Fitting a nanobody around a histidine on a cAMP-binding protein

A histidine sits on a strand of this cAMP-binding protein from Rhodobacterales, at a site that also includes a phenylalanine, a glutamate and the first residues of the chain. We follow a 116-residue nanobody as it is altered against that surface, with each step made on the best design so far. Every structure and every effect on binding here comes from computation, not from an experiment.

The target sequence: MAVFFNFKAGQTIYKASTMPDGAYIVHSGEVDLVSPGHMHLTTLHAGEIFGEIGQLLDERRTVNAIARTDCILTHVSSAVLTQKMEKVDPAIKGIIRALATRLTEANSTNEKIWSELQMYKSLT

The starting nanobody: QVQLVESGGGLVRTGGSLRLSCAASGSILSLNLVKWYRQAPGLQREWIATILPDGTTGYASSVEGRFTGSRENEETVYLYLNNLEPEDTAVYYCEVYDAFSRKSYWGQGTQVTVSS

Backbone model:
């Protein structure tokens, strides 16, 4: 039985650097993913999963998740995700981990570039 | 081309049961969260059930305990309607958000009519 969580627009769902306790799926509404340096990364809609990267890599959350609108989420626990990953072909697990790592690195690179751009803009 | 086809509606008496189907070719149903809605005449569309890719389900309080969603296979999702009441009379829709195309797809609906 799915468990539903309600968030009001502007509420933080989780913060960067916290340990994951699973992932979320957007049931209704929209969620923003935002870097630790406050760069907007993407907006997620109903049906999309997030928070999976830290869980898959056994690492802390790399981004902030914030309700963009009033939204309802469903939670997928760490235990469920681990159980599902145990059933996956090892070659496919390797591909998933590689893609998750590359995405994390791309986000980090984009934030460094974005942060430098913000600094230049402030110097007039 | 994504097309969802609902079926299984009909006329039943109070206390009766129906099984609705939502079908689509390919993996769009199996990879994504599937929702069931209904719309009674003159009312707004109402969410009633959600089926996650792993088969876990959630329900609106108005139908919890009477309706059951399930996945049959990659291309078919069911909604079992039990202990039907006249108030359950509506057009029933399935909906899927395809994360790949970033679009929601709806079926044309299936009519459920519950008589006294």
């Amino acid at each position: 039985m799915a468990v539903f969580f309600n968030f009001k627009a502007g509420q933080t769902i989780y913060k960067a650097s916290t340990m994951p306790d699973g992932a979320y799926i957007v049931h209704s509404g929209e969620v923003d993913l935002v870097s630790p340096g406050h760069m907007h990364l993407t907006t997620l809609h109903a049906g999309e999963i997030f928070g999976e990267i830290g869980q898959l890599l056994d690492e802390r959350r790399t981004v902030n998740a914030i309700a963009r609108t009033d939204c309802i989420l469903t939670h997928v626990s760490s235990a469920v995700l681990t159980q599902k990953m145990e059933k996956v072909d090892p070659a496919i697990k390797g591909i998933i981990r590689a893609l998750a790592t590359r995405l994390t690195e791309a986000n980090s690179t984009n934030e460094k570039i974005w942060s430098e751009l913000q600094m230049y803009k402030s110097l007039t | 081309q994504v097309q969802l086809v609902e079926s299984g509606g009909g006329l039943v008496r109070t206390g009766g049961s129906l099984r609705l189907s939502c079908a689509a070719s390919g993996s769009i149903l199996s990879l994504n969260l599937v929702k069931w809605y209904r719309q009674a005449p003159g009312l707004q569309r109402e969410w009633i059930a959600t089926i996650l890719p792993d088969g876990t389900t959630g329900y609106a309080s108005s139908v919890e305990g009477r309706f059951t969603g399930s996945r049959e296979n990659e291309e078919t999702v069911y909604l079992y309607l039990n202990n039907l009441e006249p108030e359950d009379t509506a057009v029933y829709y399935c909906e899927v958000y395809d994360a790949f195309s970033r679009k929601s797809y709806w079926g044309q609906g299936t009519q459920v009519t519950v008589s006294s």

Residues are numbered sequentially along each chain, not by an antibody scheme. In the starting model, the histidine, target H27, is surrounded by binder K35 from CDR1, W47 from the framework and T50 from CDR2. The rest of CDR2 reaches toward target A2, T74 and K84, while CDR3 lies by target H45, A46 and E48.

The first step, T50E in CDR2, appears to impair predicted binding severely. Threonine rests against target H27 and hydrogen bonds to it, whereas the glutamate variant cannot be placed on the target with confidence. A longer, charged side chain is probably hard to accommodate so close to the ring. The design keeps T50.

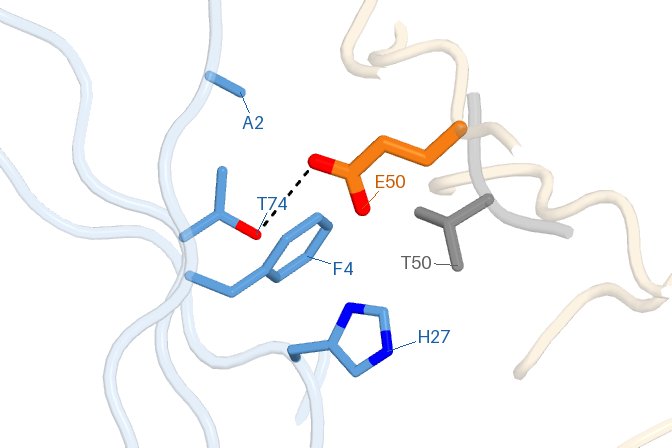
T50E near target F4 and H27, with the old side chain in gray, the new one in orange and target residues in blue. Here and below, any dashes link polar atoms that lie close in one sampled model; only those that persist from model to model count as bonds in the text.

Next is D54E, also in CDR2, which our calculations indicate is about neutral toward complex formation. Both acids lie against K84, on a target helix. The lysine's long, flexible side chain may simply adapt to either length. With nothing gained, D54 stays.

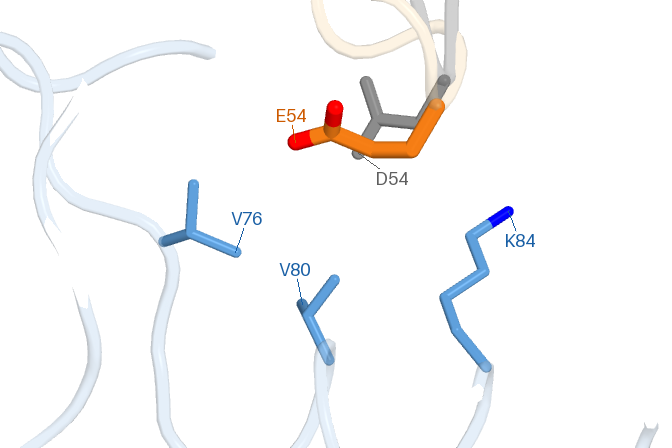
D54E with target V76, V80 and K84.

A variant combining L33V in CDR1 with Y97H in CDR3 is set against the best design so far, and its predicted binding is far inferior. The leucine had touched target G47, and the tyrosine had covered H45, A46 and E48. Both replacements are smaller and may leave gaps, but the model gives no reliable arrangement to inspect, and the blame cannot be divided. Neither change is kept.

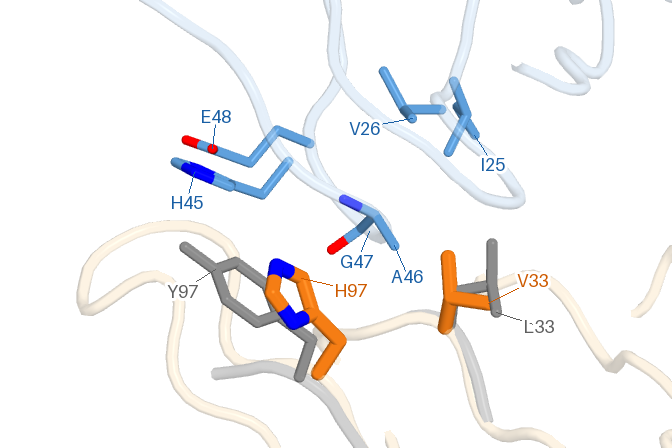
L33V and Y97H, laid onto the earlier design's pose, with target H45, A46, G47 and E48.

The K35H change in CDR1 seems, in the model, to hurt badly. Lysine runs alongside target H27 and donates a hydrogen bond to its backbone. With histidine, the position of the whole nanobody becomes uncertain. A short, mostly neutral ring probably cannot deliver a donor to the same spot, and K35 remains.

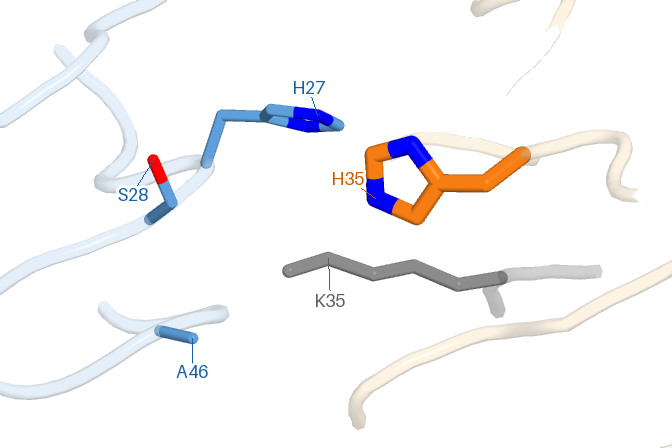
K35H with target H27, S28 and A46.

In this binder, the CDR1 change L33M boosts predicted binding. Leucine meets target G47, while methionine keeps that contact and extends to H27 and A46. Its unbranched, flexible chain plausibly settles along a surface that the forked leucine fits less well. M33 is carried forward.

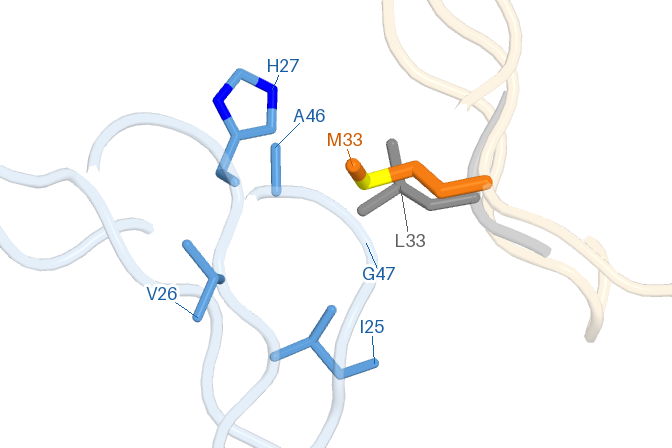
L33M with target H27, A46 and G47.

Pairing M33L with S101T in CDR3 appears to impair modelled binding. The restored leucine only grazes target I25 and V26, giving up methionine's hold on H27, A46 and G47. Neither serine nor threonine at binder position 101 makes a lasting contact. The previous step makes the loss of methionine the likelier cause, although S101T is never tried alone. Both changes are dropped.

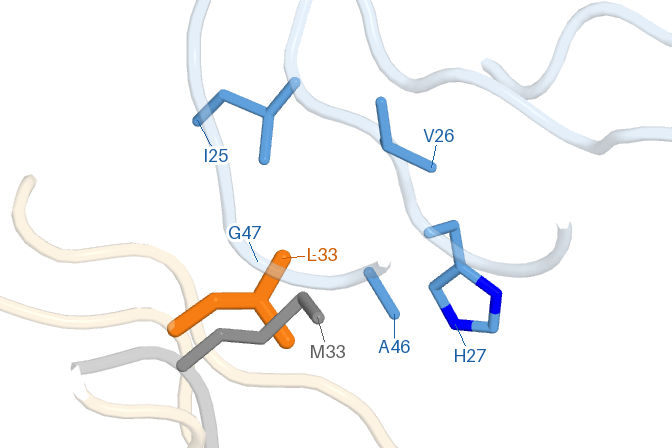
M33L with target I25, V26, H27, A46 and G47.

For Y97P in CDR3, our calculations indicate that the change favors complex formation. Of the tyrosine's partners, target H45, A46 and E48, proline retains only A46, and binder M33 loses its own contact with A46. Farther along the loop, however, binder A99 and R102 now meet target E48, and R102 hydrogen bonds to target T42. Swapping a bulky ring for a compact, rigid one may let CDR3 settle closer to the target. P97 joins the best design so far.

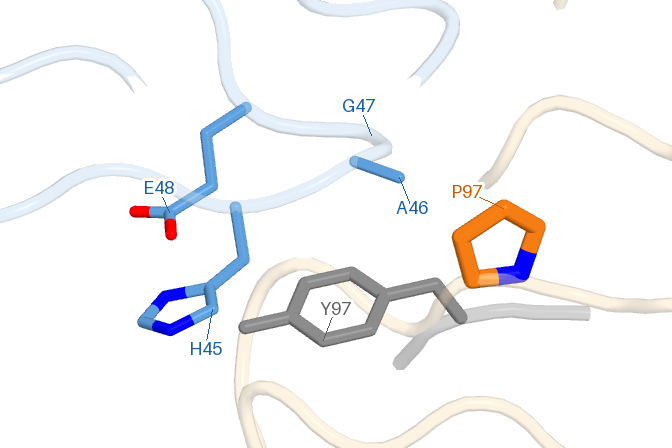
Y97P with target H45, A46, G47 and E48.

The G58Q variant, in CDR2, is compared with that design, and its computed binding is inferior. Glycine only brushes target A2 and F4, and glutamine makes fuller contact with F4. But binder L52 comes away from target T74, and binder T56 from M1 and A2. The added side chain seems to prop the loop away from its other partners, so G58 stays.

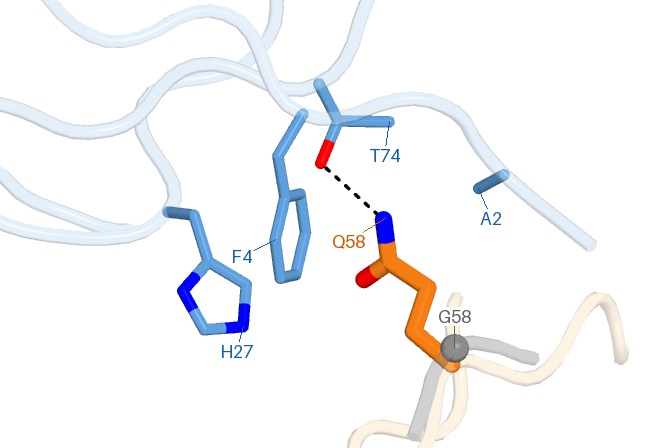
G58Q with target A2, F4, H27 and T74.

The R102Q change in CDR3 seems to hurt predicted binding a great deal. Arginine forms a salt bridge with target E48 and hydrogen bonds to T42 and the backbone of T43. Glutamine manages only a light touch on H45 and E48. It is polar too, but shorter and uncharged, which probably leaves it unable to tie these partners together. R102 is retained.

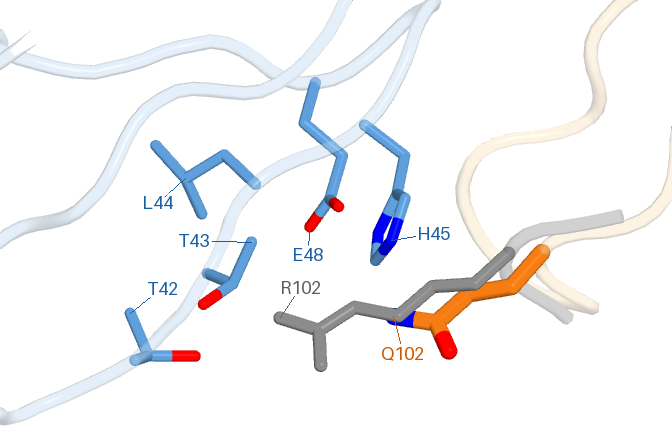
R102Q with target T42, T43, L44, H45 and E48.

In this binder, T57P in CDR2 together with A99T in CDR3 boosts computed binding. Proline preserves the backbone hydrogen bond to target A2, which it can do through its carbonyl oxygen, and may stiffen the loop. Threonine keeps alanine's contact with target E48 and adds G47. Binder R102 lies less snugly against E48 but holds on to the salt bridge. Either change could be responsible for the gain, and both are carried forward.

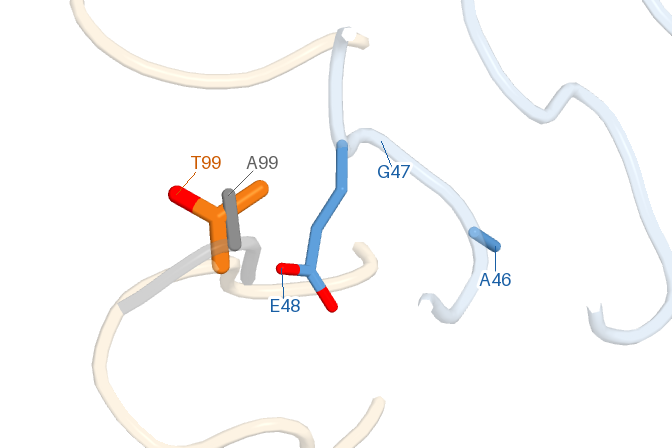
A99T with target A46, G47 and E48.

T56W, in CDR2, appears to impair binding in the model. Threonine sits against both M1 and A2 at the start of the target chain, while tryptophan touches M1 and loses A2. The large ring may be unable to tuck in as closely, so its extra surface does not pay. The design keeps T56.

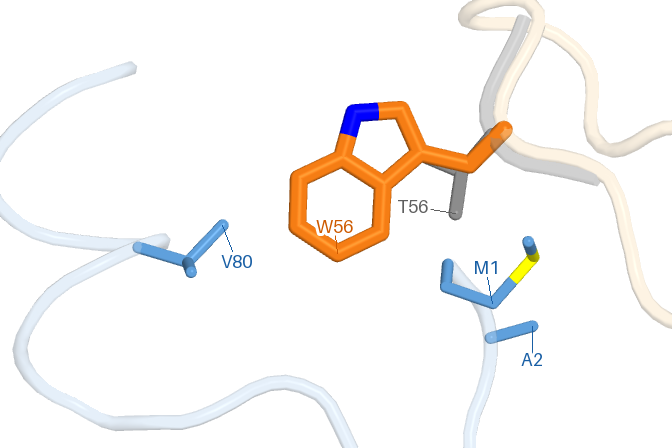
T56W with target M1, A2 and V80.

With T56H at the same position, our calculations indicate that complex formation is disfavored. Histidine also loses target A2 and makes only glancing contact with M1. Rings of two different sizes have now fallen short, which suggests that compact threonine better matches this spot. Again T56 stays.

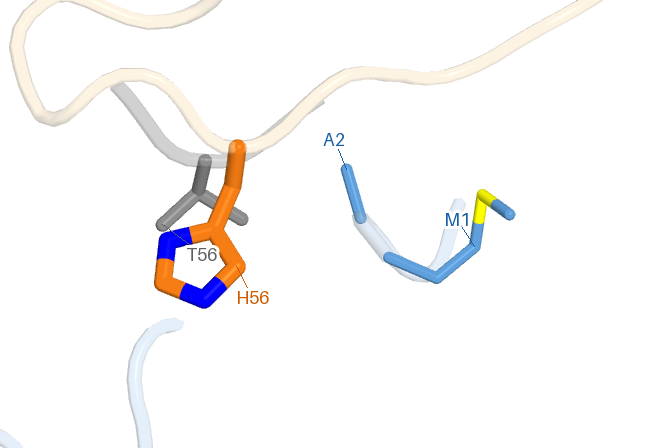
T56H with target M1 and A2.

Back in CDR3, the R102Y variant is set against the best design so far, and its predicted binding is far inferior. At this stage arginine links target E48 and the backbone of T43. The tyrosine variant yields no trustworthy complex, so its contacts are unknown. Tyrosine has length and a hydroxyl, but like glutamine it has no positive charge to offer E48. It is discarded.

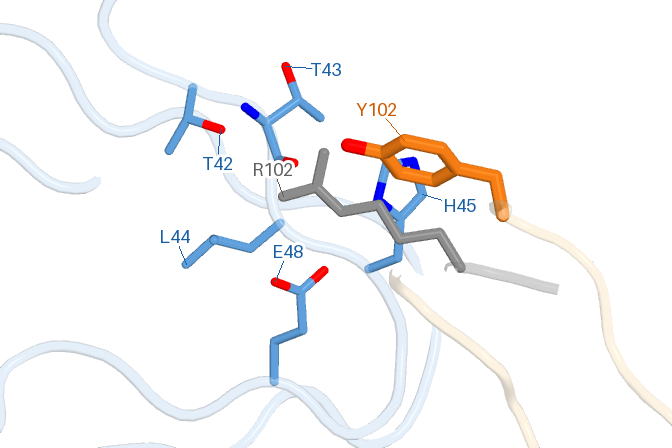
R102Y, laid onto the earlier design's pose, with target T42, T43, L44, H45 and E48.

The R102E change seems to hurt just as clearly, with a large predicted loss. Again the model finds no convincing way to seat the nanobody. An acid in place of arginine would remove the salt bridge and face target E48 with a like charge. Neutral, aromatic and acidic replacements all point toward a need for a long, positive side chain, and R102 remains.

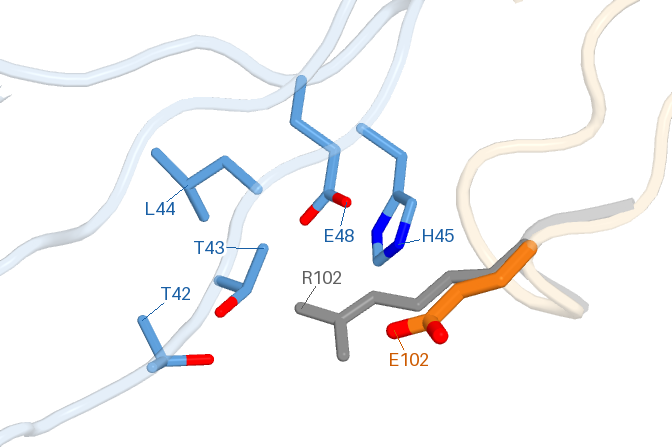
R102E, laid onto the earlier design's pose, with target T42, T43, L44, H45 and E48.

In this binder, P97H in CDR3 reduces predicted binding. Histidine touches target A46 just as proline does, and binder M33 even regains its contact with A46, so the contacts do not explain the decline. Since proline has outperformed both tyrosine and histidine, its value may lie in how it shapes the loop. P97 is kept.

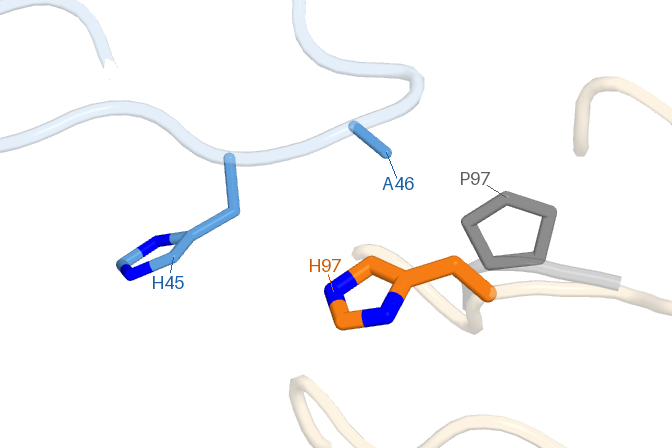
P97H with target H45 and A46.

Making T50I and D54S together in CDR2 appears to impair modelled binding severely. Isoleucine lies against target F4 and H27 but has no hydroxyl to form threonine's hydrogen bond. Binder M33 and K35 also lose close contact with H27, and binder W47 loses a hydrogen bond to it. Meanwhile D54, which by now forms a salt bridge with target K84, gives way to a serine with no stable partner. Two separate patches are disturbed, and their shares of the loss are unknown. Neither change is adopted.

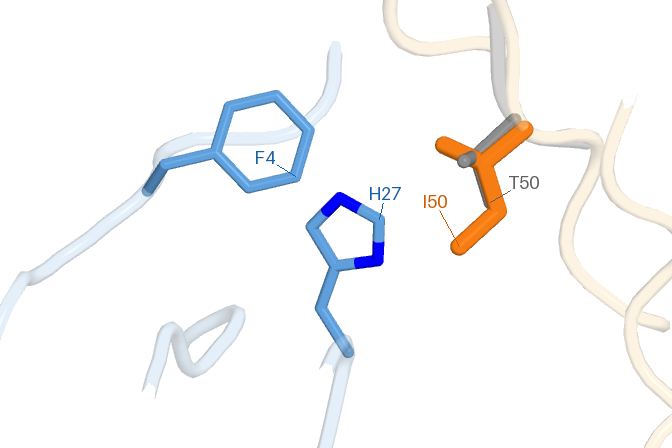
T50I with target F4 and H27.

For D54Y combined with P57N, both in CDR2, our calculations indicate less favorable complex formation. Tyrosine trades the salt bridge with target K84 for contact with the hydrophobic I25 and V76. Asparagine maintains the backbone hydrogen bond to target A2, and binder E64 newly touches target M1. The missing charge pair, a looser loop or both could account for the result. D54 and P57 stay.

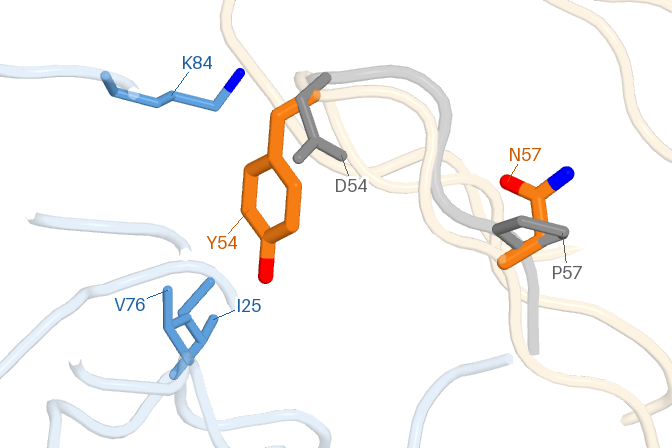
D54Y and P57N with target I25, V76 and K84.

The K35E variant, in CDR1, is compared with the best design so far, and its computed binding is far inferior. Glutamate does hydrogen bond to target H27, and binder M33 picks up A46, but lysine's bond to the H27 backbone and its close fit alongside that residue are gone. Together with K35H, this suggests that the position needs lysine's reach and positively charged donor, and that not just any hydrogen bond will do. K35 is retained.

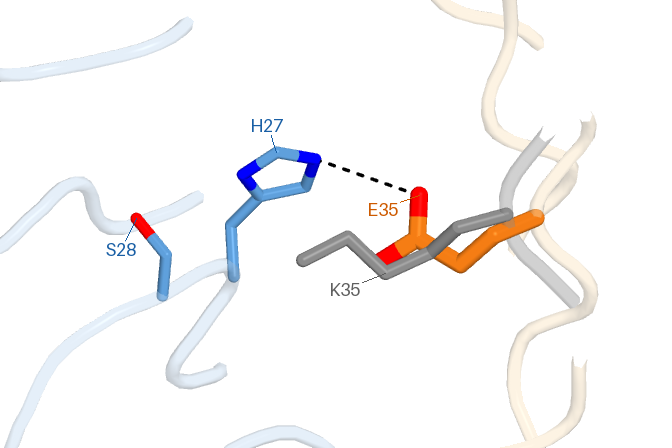
K35E with target H27 and S28.

The best design overall carries L33M, T57P, Y97P and A99T. It is predicted to bind far better than the starting nanobody, and its interface is modelled with confidence.

Its sequence: QVQLVESGGGLVRTGGSLRLSCAASGSILSLNMVKWYRQAPGLQREWIATILPDGTPGYASSVEGRFTGSRENEETVYLYLNNLEPEDTAVYYCEVPDTFSRKSYWGQGTQVTVSS

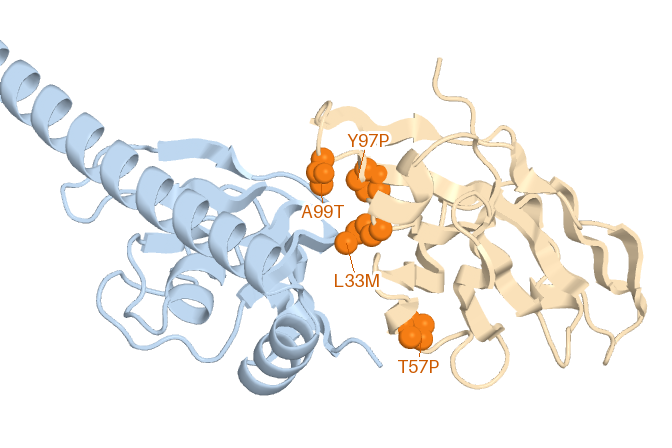
The final complex, with the target in pale blue, the binder in pale orange and side chains that differ from the start as orange spheres.

The predictions favor a binder that closely surrounds target H27, with a flexible methionine at position 33, a lysine at 35 bonding to the target backbone, and a small hydroxyl-bearing threonine at 50. Framework W47, never varied here, completes that group and also touches target F4. In CDR3 they favor arginine at 102, spanning target E48 and the T43 backbone, and proline at 97 beside target A46. Threonine at 99 and proline at 57 are supported as a pair.

Along CDR2, the models prefer a close approach to the start of the target chain, with compact T56, a backbone hydrogen bond from position 57 to target A2, and glycine at 58. Binder L52 rests on target T74, and either acid at 54 appears to suit target K84. The predictions argue against replacing K35 or R102, putting an acid at 50, or placing an aromatic ring at 56 or 97. They also caution against bulk that gains a contact for one residue while costing its neighbors theirs.